A minibinder for a bacterial DUF3617 domain-containing protein

This site on a bacterial DUF3617 domain-containing protein asks a binder to cover a broad, greasy surface rich in methionine. Methionine is flexible and offers little fixed shape to grip, while the polar groups scattered through the site are costly to bury without partners. Every structure and binding outcome here comes from prediction rather than measurement.

Target sequence: MHNYLYVALISLFISSAWAETPKDMPKRKSGLWDLSMKMDAGPAPMRMQQCVDEKSDDLMQQQGEKQTKANCSKNTFSKAGNRVTSESVCKIGETTATTKAVFSGDFSTAYRGEIHSSYSPPMHGMKESNQTIEAKWLGPCKTGQKPGDVMMPGMGTMNPAEMMKNLPKGVGGR

Starting binder, 64 residues: MTKREFARKVRDRLSRSPSEEAQVLKAILERTGSVEAAFVVLSPYYGDPPSMQEPKVIIERAKA

The predicted pose of the binder on its target:
Amino acid sequence: MHNYLYVALISLFISSAWAETPKDMPKRKSGLWDLSMKMDAGPAPMRMQQCVDEKSDDLMQQQGEKQTKANCSKNTFSKAGNRVTSESVCKIGETTATTKAVFSGDFSTAYRGEIHSSYSPPMHGMKESNQTIEAKWLGPCKTGQKPGDVMMPGMGTMNPAEMMKNLPKGVGGR
Amino acid sequence: MTKREFARKVRDRLSRSPSEEAQVLKAILERTGSVEAAFVVLSPYYGDPPSMQEPKVIIERAKA
């Protein structure tokens, strides 16, 4: 009575376990978001409001995925309750950048993100950087605001997703 | 270093970068005069794509 034949056939199909980008990163609820972000070197958090919809967020996410797919040997994602953890290992010139991010809360009401990157060898003399984000949903976008619009005190309105789409041909490292 | 000198230094470095994100950062910096605004607008929800890492480091170094 021999059962060895079943085990040998299964093991041949598991060799493709290298990092696949999880596509289930949470999407933000459409509407107006109030964001506060602080970098290590900054004296105070920078605040902005953003009119969000799925299309504008998807465009920016697609740009990030393109860079990650091209340059990273690791890009993993895990979710446990209200906490999302991600890690990536990416090459930027001669430097390997390792980024670990933890997001907590939810993407329909309020979330906080903590992002740590380390650089080996140091990039421009910097070994690491830290960044925090706090975000809160405020309701529908206001009259006259368009999806992807970013509003900062005293700086008017800009739309990074539209700017990305309108870049001259050849930008992006041919 | 003054805020104006800092912004000029960052703009010059971004002008040399081939990445789409660096060129959008430059355009926002030119419009706002704010290095932090230029970075904040683009990156944190999308997991800091590799193309944003060098611009981020340049900005942080230049503020020192």
């Amino acid at each position: 009575m021999h059962n060895y034949l079943y085990v040998a056939l299964i093991s041949l199909f598991i060799s493709s376990a290298w990092a696949e980008t999880p596509k289930d990163m949470p999407k933000r609820k459409s509407g107006l978001w109030d964001l506060s972000m602080k970098m290590d070197a900054g004296p105070a958090p920078m605040r902005m409001q953003q009119c969000v919809d799925e299309k504008s967020d998807d465009l920016m996410q697609q740009q990030g995925e393109k860079q990650t797919k091209a340059n990273c040997s690791k890009n993993t994602f895990s979710k446990a309750g209200n906490r999302v953890t991600s890690e990536s290992v990416c090459k930027i010139g001669e430097t390997t950048a390792t980024t670990k991010a933890v997001f907590s809360g939810d993407f329909s009401t309020a979330y906080r993100g903590e992002i740590h990157s380390s650089y080996s060898p140091p990039m421009h003399g910097m070994k690491e950087s830290n960044q925090t984000i706090e975000a809160k949903w405020l309701g529908p976008c206001k009259t006259g605001q368009k999806p992807g619009d970013v509003m900062m005190p005293g700086m008017g309105t800009m739309n990074p997703a539209e700017m990305m789409k309108n870049l001259p041909k050849g930008v992006g490292g041919r | 270093m003054t805020k104006r000198e800092f912004a000029r230094k960052v703009r010059d470095r971004l002008s040399r970068s081939p990445s789409e994100e660096a060129q959008v950062l430059k355009a926002i910096l030119e419009r706002t005069g704010s290095v932090e605004a230029a970075f904040v607008v683009l990156s944190p929800y999308y997991g800091d794509p590799p193309s944003m890492q060098e611009p981020k480091v340049i900005i942080e170094r230049a503020k020192a």

Each mutant is built on the best design so far and compared with it.

1. The Val40Ala/Gly47Leu mutant, modelled with the target, is seemingly a much stronger binder. In binder helix 3, Val40 touches target Met37, Met46, Met48 and Met152, whereas alanine keeps only Met46. In the following loop, Leu47 reaches target Arg28, where glycine had no lasting partner. The binder also shifts, so a better overall seating may explain the gain, though neither substitution is tested alone. Both are carried forward.

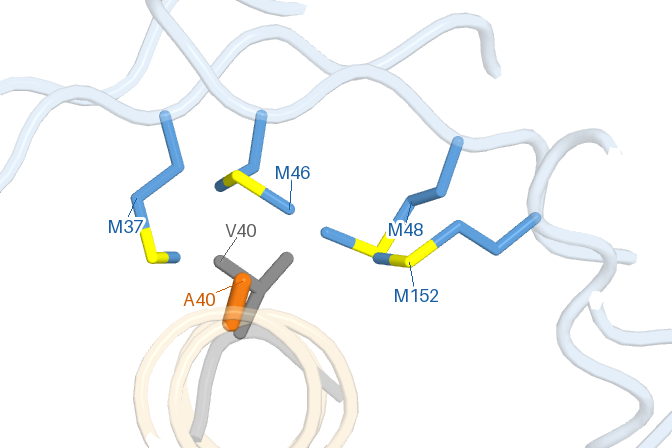
Val40Ala, with the old side chain gray, the new one orange, and target Met37, Met46, Met48 and Met152 blue. Throughout, dashed lines are the polar contacts of just the one model drawn; the text counts only contacts that most of the models share.

2. My read on Pro18Asp/Ala40Asn is a large predicted loss in affinity. The binder can no longer be placed reliably, so there are no new contacts to inspect. Previously, loop residue Pro18 shared a backbone hydrogen bond with target Gly172, and Ala40 touched target Met46. An amide among methionines may be costly, but the aspartate could also contribute.

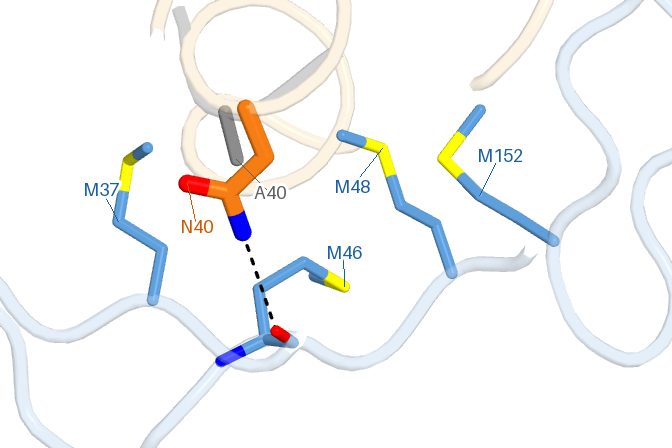
Ala40Asn beside target Met37, Met46, Met48 and Met152.

3. Phe39Tyr/Ala40Leu/Tyr45Phe is predicted to strongly disfavor complex formation. In the parent, these helix 3 residues meet target Met39, Met46 and the patch around Gln50 and Gly148, respectively. The mutant adds one hydroxyl, removes another and enlarges position 40, but without a trustworthy bound arrangement I cannot say which matters.

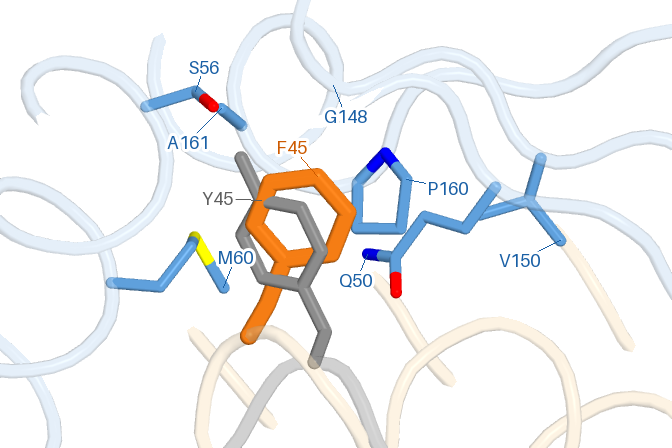
Tyr45Phe, superimposed on the earlier design's pose, near target Gln50, Met60, Gly148 and Pro160.

4. The binder is changed by Pro44Ala/Pro50Ala/Gln53Leu/Arg61Glu, and what follows is enhanced predicted binding. In helix 4, Leu53 gives up glutamine's hydrogen bonds to target Thr99, Ser117 and Tyr119 but stays against Ile92 and Ala97, which plausibly suit a hydrocarbon. Both alanines only graze surfaces their prolines rested on, and Glu61 keeps target His124 while losing Met123. Binder Leu47 gains target Pro26 and Phe103. The credit belongs to the set, and all four are kept.

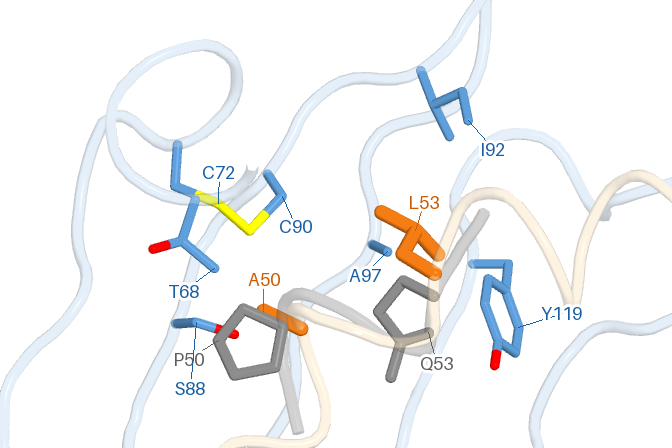
Gln53Leu and Pro50Ala with target Thr68, Ser88, Ile92, Ala97 and Tyr119.

5. Modelled in the complex, Ala44Leu/Glu60Tyr/Glu61His seems a far weaker binder. Leu44 presses against target Met37, Met48 and Val150, a closer engagement than alanine's. In helix 4, however, Tyr60 loses target Met126 and His61 only brushes His124. The binder moves, so extra local packing may come at the expense of the wider fit.

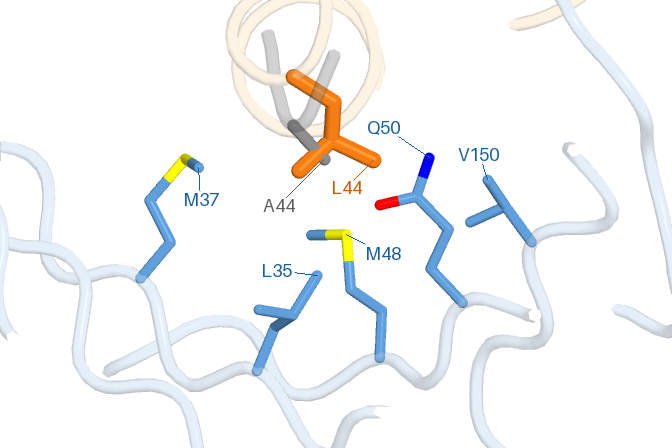
Ala44Leu among target Leu35, Met37, Met48, Gln50 and Val150.

6. For Ala37Pro/Tyr46Gly, I read a large drop in computed affinity. Pro37 adds target Met46 to alanine's Met152 and Met155, while loop residue 46 loses its hold on target Met60 and the binder shifts. Proline can strain a helix and glycine can loosen a loop, so either might be responsible.

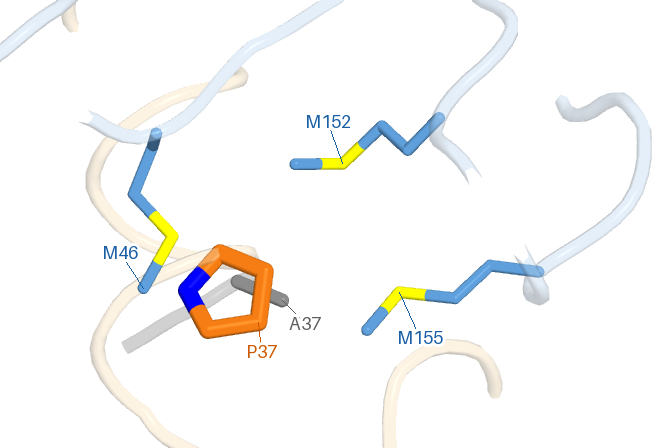
Ala37Pro next to target Met46, Met152 and Met155.

7. Ala37Ile/Phe39Leu/Lys56Asn is expected to disfavor the complex. Ile37 trades target Met155 for Met46, and Leu39 retains target Met39. In helix 4, lysine lay against target Met126, whereas asparagine only skims Tyr119 and Met123. Losing lysine's long aliphatic stem may hurt, as may a branched side chain in helix 3.

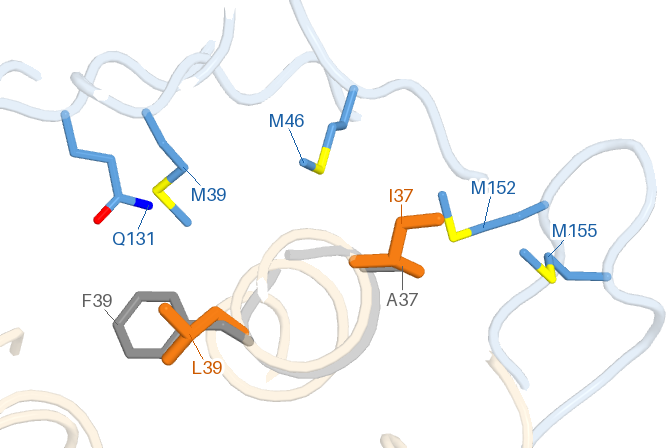
Ala37Ile and Phe39Leu with target Met39, Met46, Met152 and Met155.

8. With Glu21Asn/Ala27Ser/Asp48Ala/Glu60Ile, the predicted consequence is severe impairment. Position 21 in helix 2 loses its hydrogen bond to the target Gly64 backbone, loop position 48 loses one to target Asn75, and position 60 leaves target Met126. Ser27, like alanine, hardly reaches target Met163. Several attachments disappear together, and their costs probably add up.

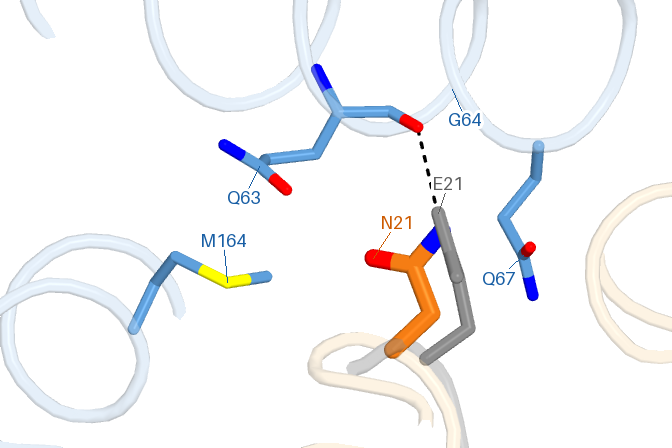
Glu21Asn near target Gln63, Gly64, Gln67 and Met164.

9. The modelled Gln23Asn/Ala40Lys/Leu53Val mutant appears to bind much more weakly. No dependable complex emerges. The original side chains touched target Val171, Met46 and the Ile92/Ala97 pair, respectively. I suspect the lysine's charge among methionines, although shortening the other two could also cost packing.

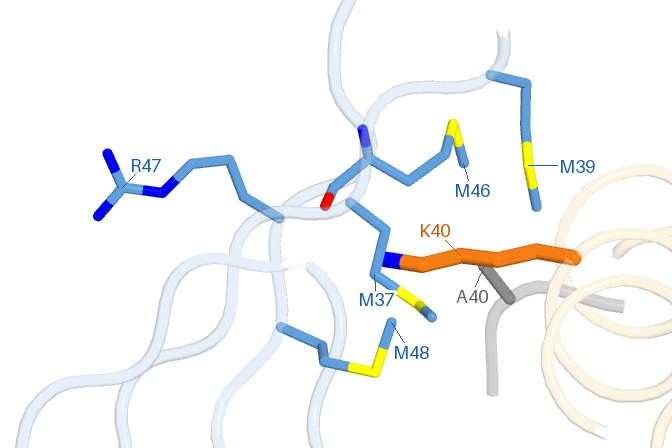
Ala40Lys, overlaid on the earlier design's pose, with target Met37, Met39, Met46, Arg47 and Met48.

10. My reading of Pro18Ala/Val24Ile/Leu42Met/Lys56Met is a loss in predicted affinity. In helix 2, Val24 nestles among target Pro160, Met163, Met164 and Leu167, but isoleucine keeps only Met164, suggesting that it fits less well. Ala18 preserves the backbone bond to target Gly172, Met42 finds no stable partner, and position 56 moves from target Met126 to Tyr119.

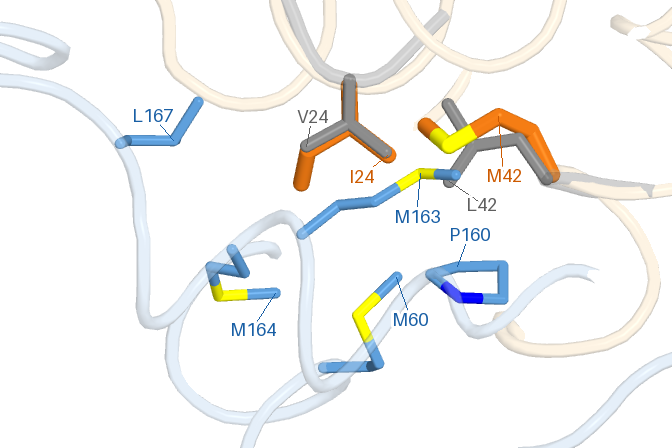
Val24Ile and Leu42Met with target Met60, Pro160, Met163, Met164 and Leu167.

11. Tyr45Leu/Tyr46His likely disfavors complex formation, by a wide computed margin. Tyr45 combines packing with hydrogen bonds to target Gln61 and the Gly148 backbone; leucine keeps only packing against Met60 and Pro160. His46 leaves target Met60 for glancing contacts around Phe103 and Tyr111. The tyrosine pair seems to suit this partly polar patch better.

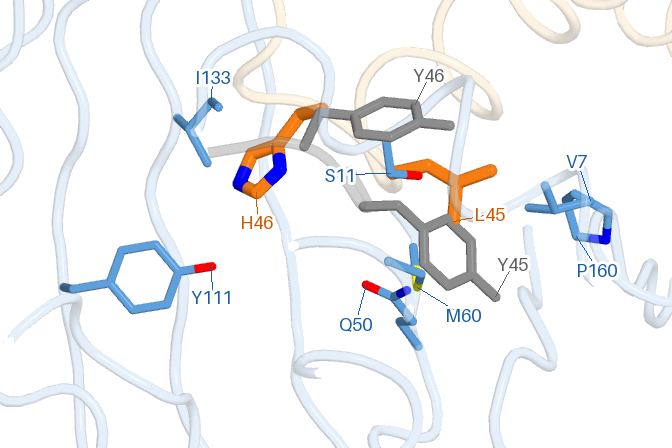
Tyr45Leu and Tyr46His with target Gln50, Met60, Tyr111, Ile133 and Pro160.

12. The binder takes Leu47Gly/Val57Leu/Glu61Arg, with essentially no net effect on predicted binding. Leu57 still meets target Ile92 and Met123, and Arg61 still meets His124. Gly47, though, sheds leucine's contacts with target Met25, Pro26, Phe103, Phe107 and Tyr111. The contacts do not explain why this is tolerated, and it cautions against crediting Leu47 alone in mutant 1. Mutant 4 remains the best design so far.

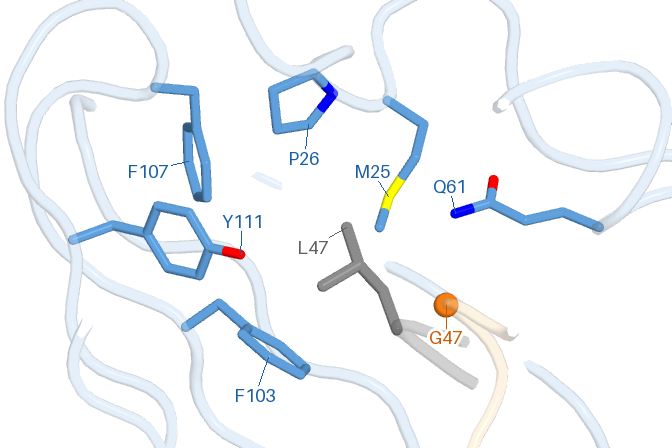
Leu47Gly beside target Met25, Pro26, Phe103, Phe107 and Tyr111.

13. In the modelled complex, Glu20Pro/Glu21Val/Lys56Arg looks like a stronger binder. Pro20 retains only target Met164 from glutamate's broader footprint, and Val21 keeps target Gln67 but loses the bond to Gly64. Arg56 stays on target Met126, while binder Ser19 gains a hydrogen bond to target Gln67. Proline may steady the start of helix 2, and removing two charges may make burial easier. All three are carried forward.

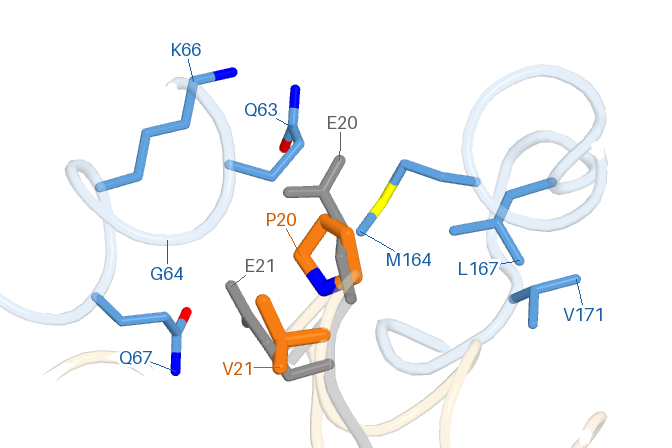
Glu20Pro and Glu21Val with target Gln63, Gly64, Gln67, Met164 and Leu167.

14. For Ala40Trp/Leu47Phe, I see no real difference in predicted affinity. Trp40 extends beyond target Met46 to Met37, Lys38, Met39 and Gln131, and Phe47 adds target Met25, Pro26, Arg28 and Phe77 to leucine's partners. Binder Tyr45 loses target Val150 and its bond to Gly148, perhaps cancelling the benefit. Position 40 can evidently hold a large residue in this setting, but the pair is not kept.

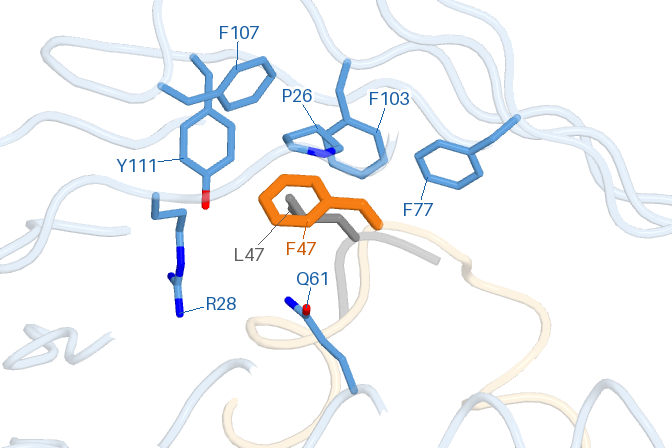
Leu47Phe among target Pro26, Arg28, Phe77, Phe103, Phe107 and Tyr111.

15. Pro18Thr/Val21Ile/Ala37Leu is expected to leave complex formation about the same. Thr18 forms a backbone bond to target Gly172, which proline now only grazes. Ile21 adds target Gln63, and Leu37 swaps target Met155 for Met46. These look like modest exchanges, and mutant 13 stays the best design so far.

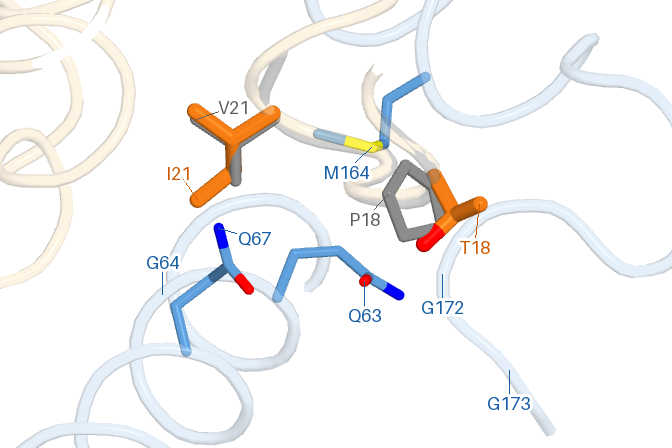
Val21Ile and Pro18Thr with target Gln63, Gln67, Gly172 and Gly173.

16. After Tyr46Ile/Leu47Trp/Ala50Ile/Arg56Phe, what follows is impaired predicted binding. Ile46 loses tyrosine's hydrogen bond to the target Met60 backbone, and Trp47 gains target Met25 but leaves Phe107 and Tyr111. Ile50 adds target Ser88, and Phe56 spreads onto Met39, Tyr119 and Met123. That extra packing apparently fails to offset the losses, which include binder Ser19's bond to target Gln67.

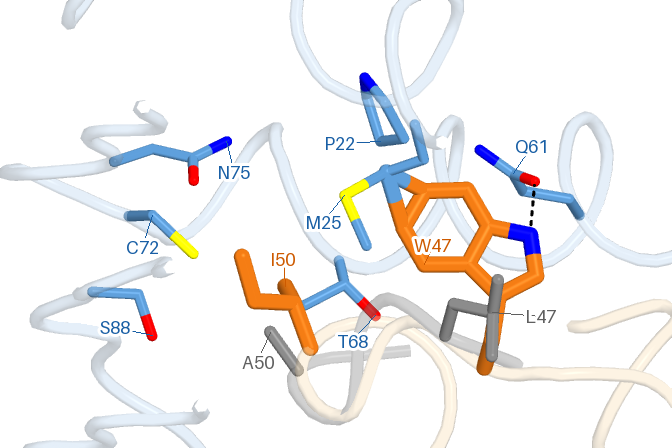
Leu47Trp and Ala50Ile with target Met25, Gln61, Thr68, Asn75 and Ser88.

The best design overall is mutant 13, predicted to bind far better than the start. It carries Glu20Pro/Glu21Val/Val40Ala/Pro44Ala/Gly47Leu/Pro50Ala/Gln53Leu/Lys56Arg/Arg61Glu.

Final sequence: MTKREFARKVRDRLSRSPSPVAQVLKAILERTGSVEAAFAVLSAYYLDPASMLEPRVIIEEAKA

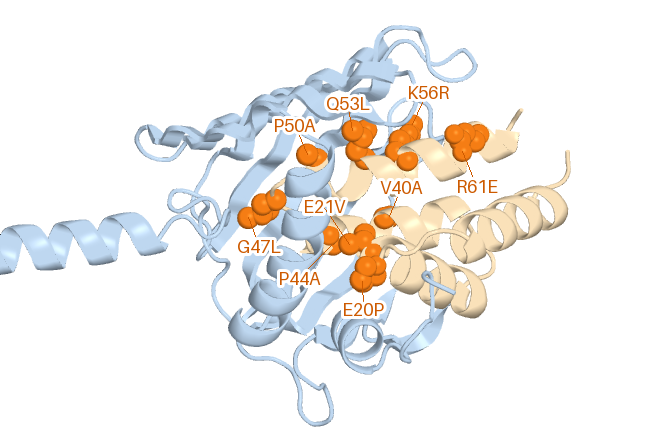
The final complex, with the target pale blue, the binder pale orange and side chains that differ from the start as orange spheres.

The predictions favor a mostly nonpolar binder face secured by well-placed hydrogen bonds, although every preference is inferred from substitutions made in groups. On helix 2, they favor Pro20 and a nonpolar residue at 21, with Val24 against target Pro160, Met163, Met164 and Leu167. On helix 3, alanines at 37, 40 and 44 suffice along the methionine-rich strands. On helix 4, aliphatic residues at 53 and 57 cover target Ile92, while a long basic side chain at 56 lies against target Met126.

Between helices 3 and 4, the predictions favor side chains that can hydrogen bond: Tyr45 and Tyr46 to the target backbone at Gly148 and Met60, and Asp48 to target Asn75. Binder Leu47 sits against the target's aromatic cluster, but mutants with glycine or phenylalanine there fare about as well.

The changes to avoid, on these predictions, are polar or charged residues at binder position 40, proline at 37, leucine at 44, and replacement of either tyrosine or Asp48. Bulk is sometimes tolerated, as with Leu37 or Trp40, but more contact does not by itself bring better predicted binding.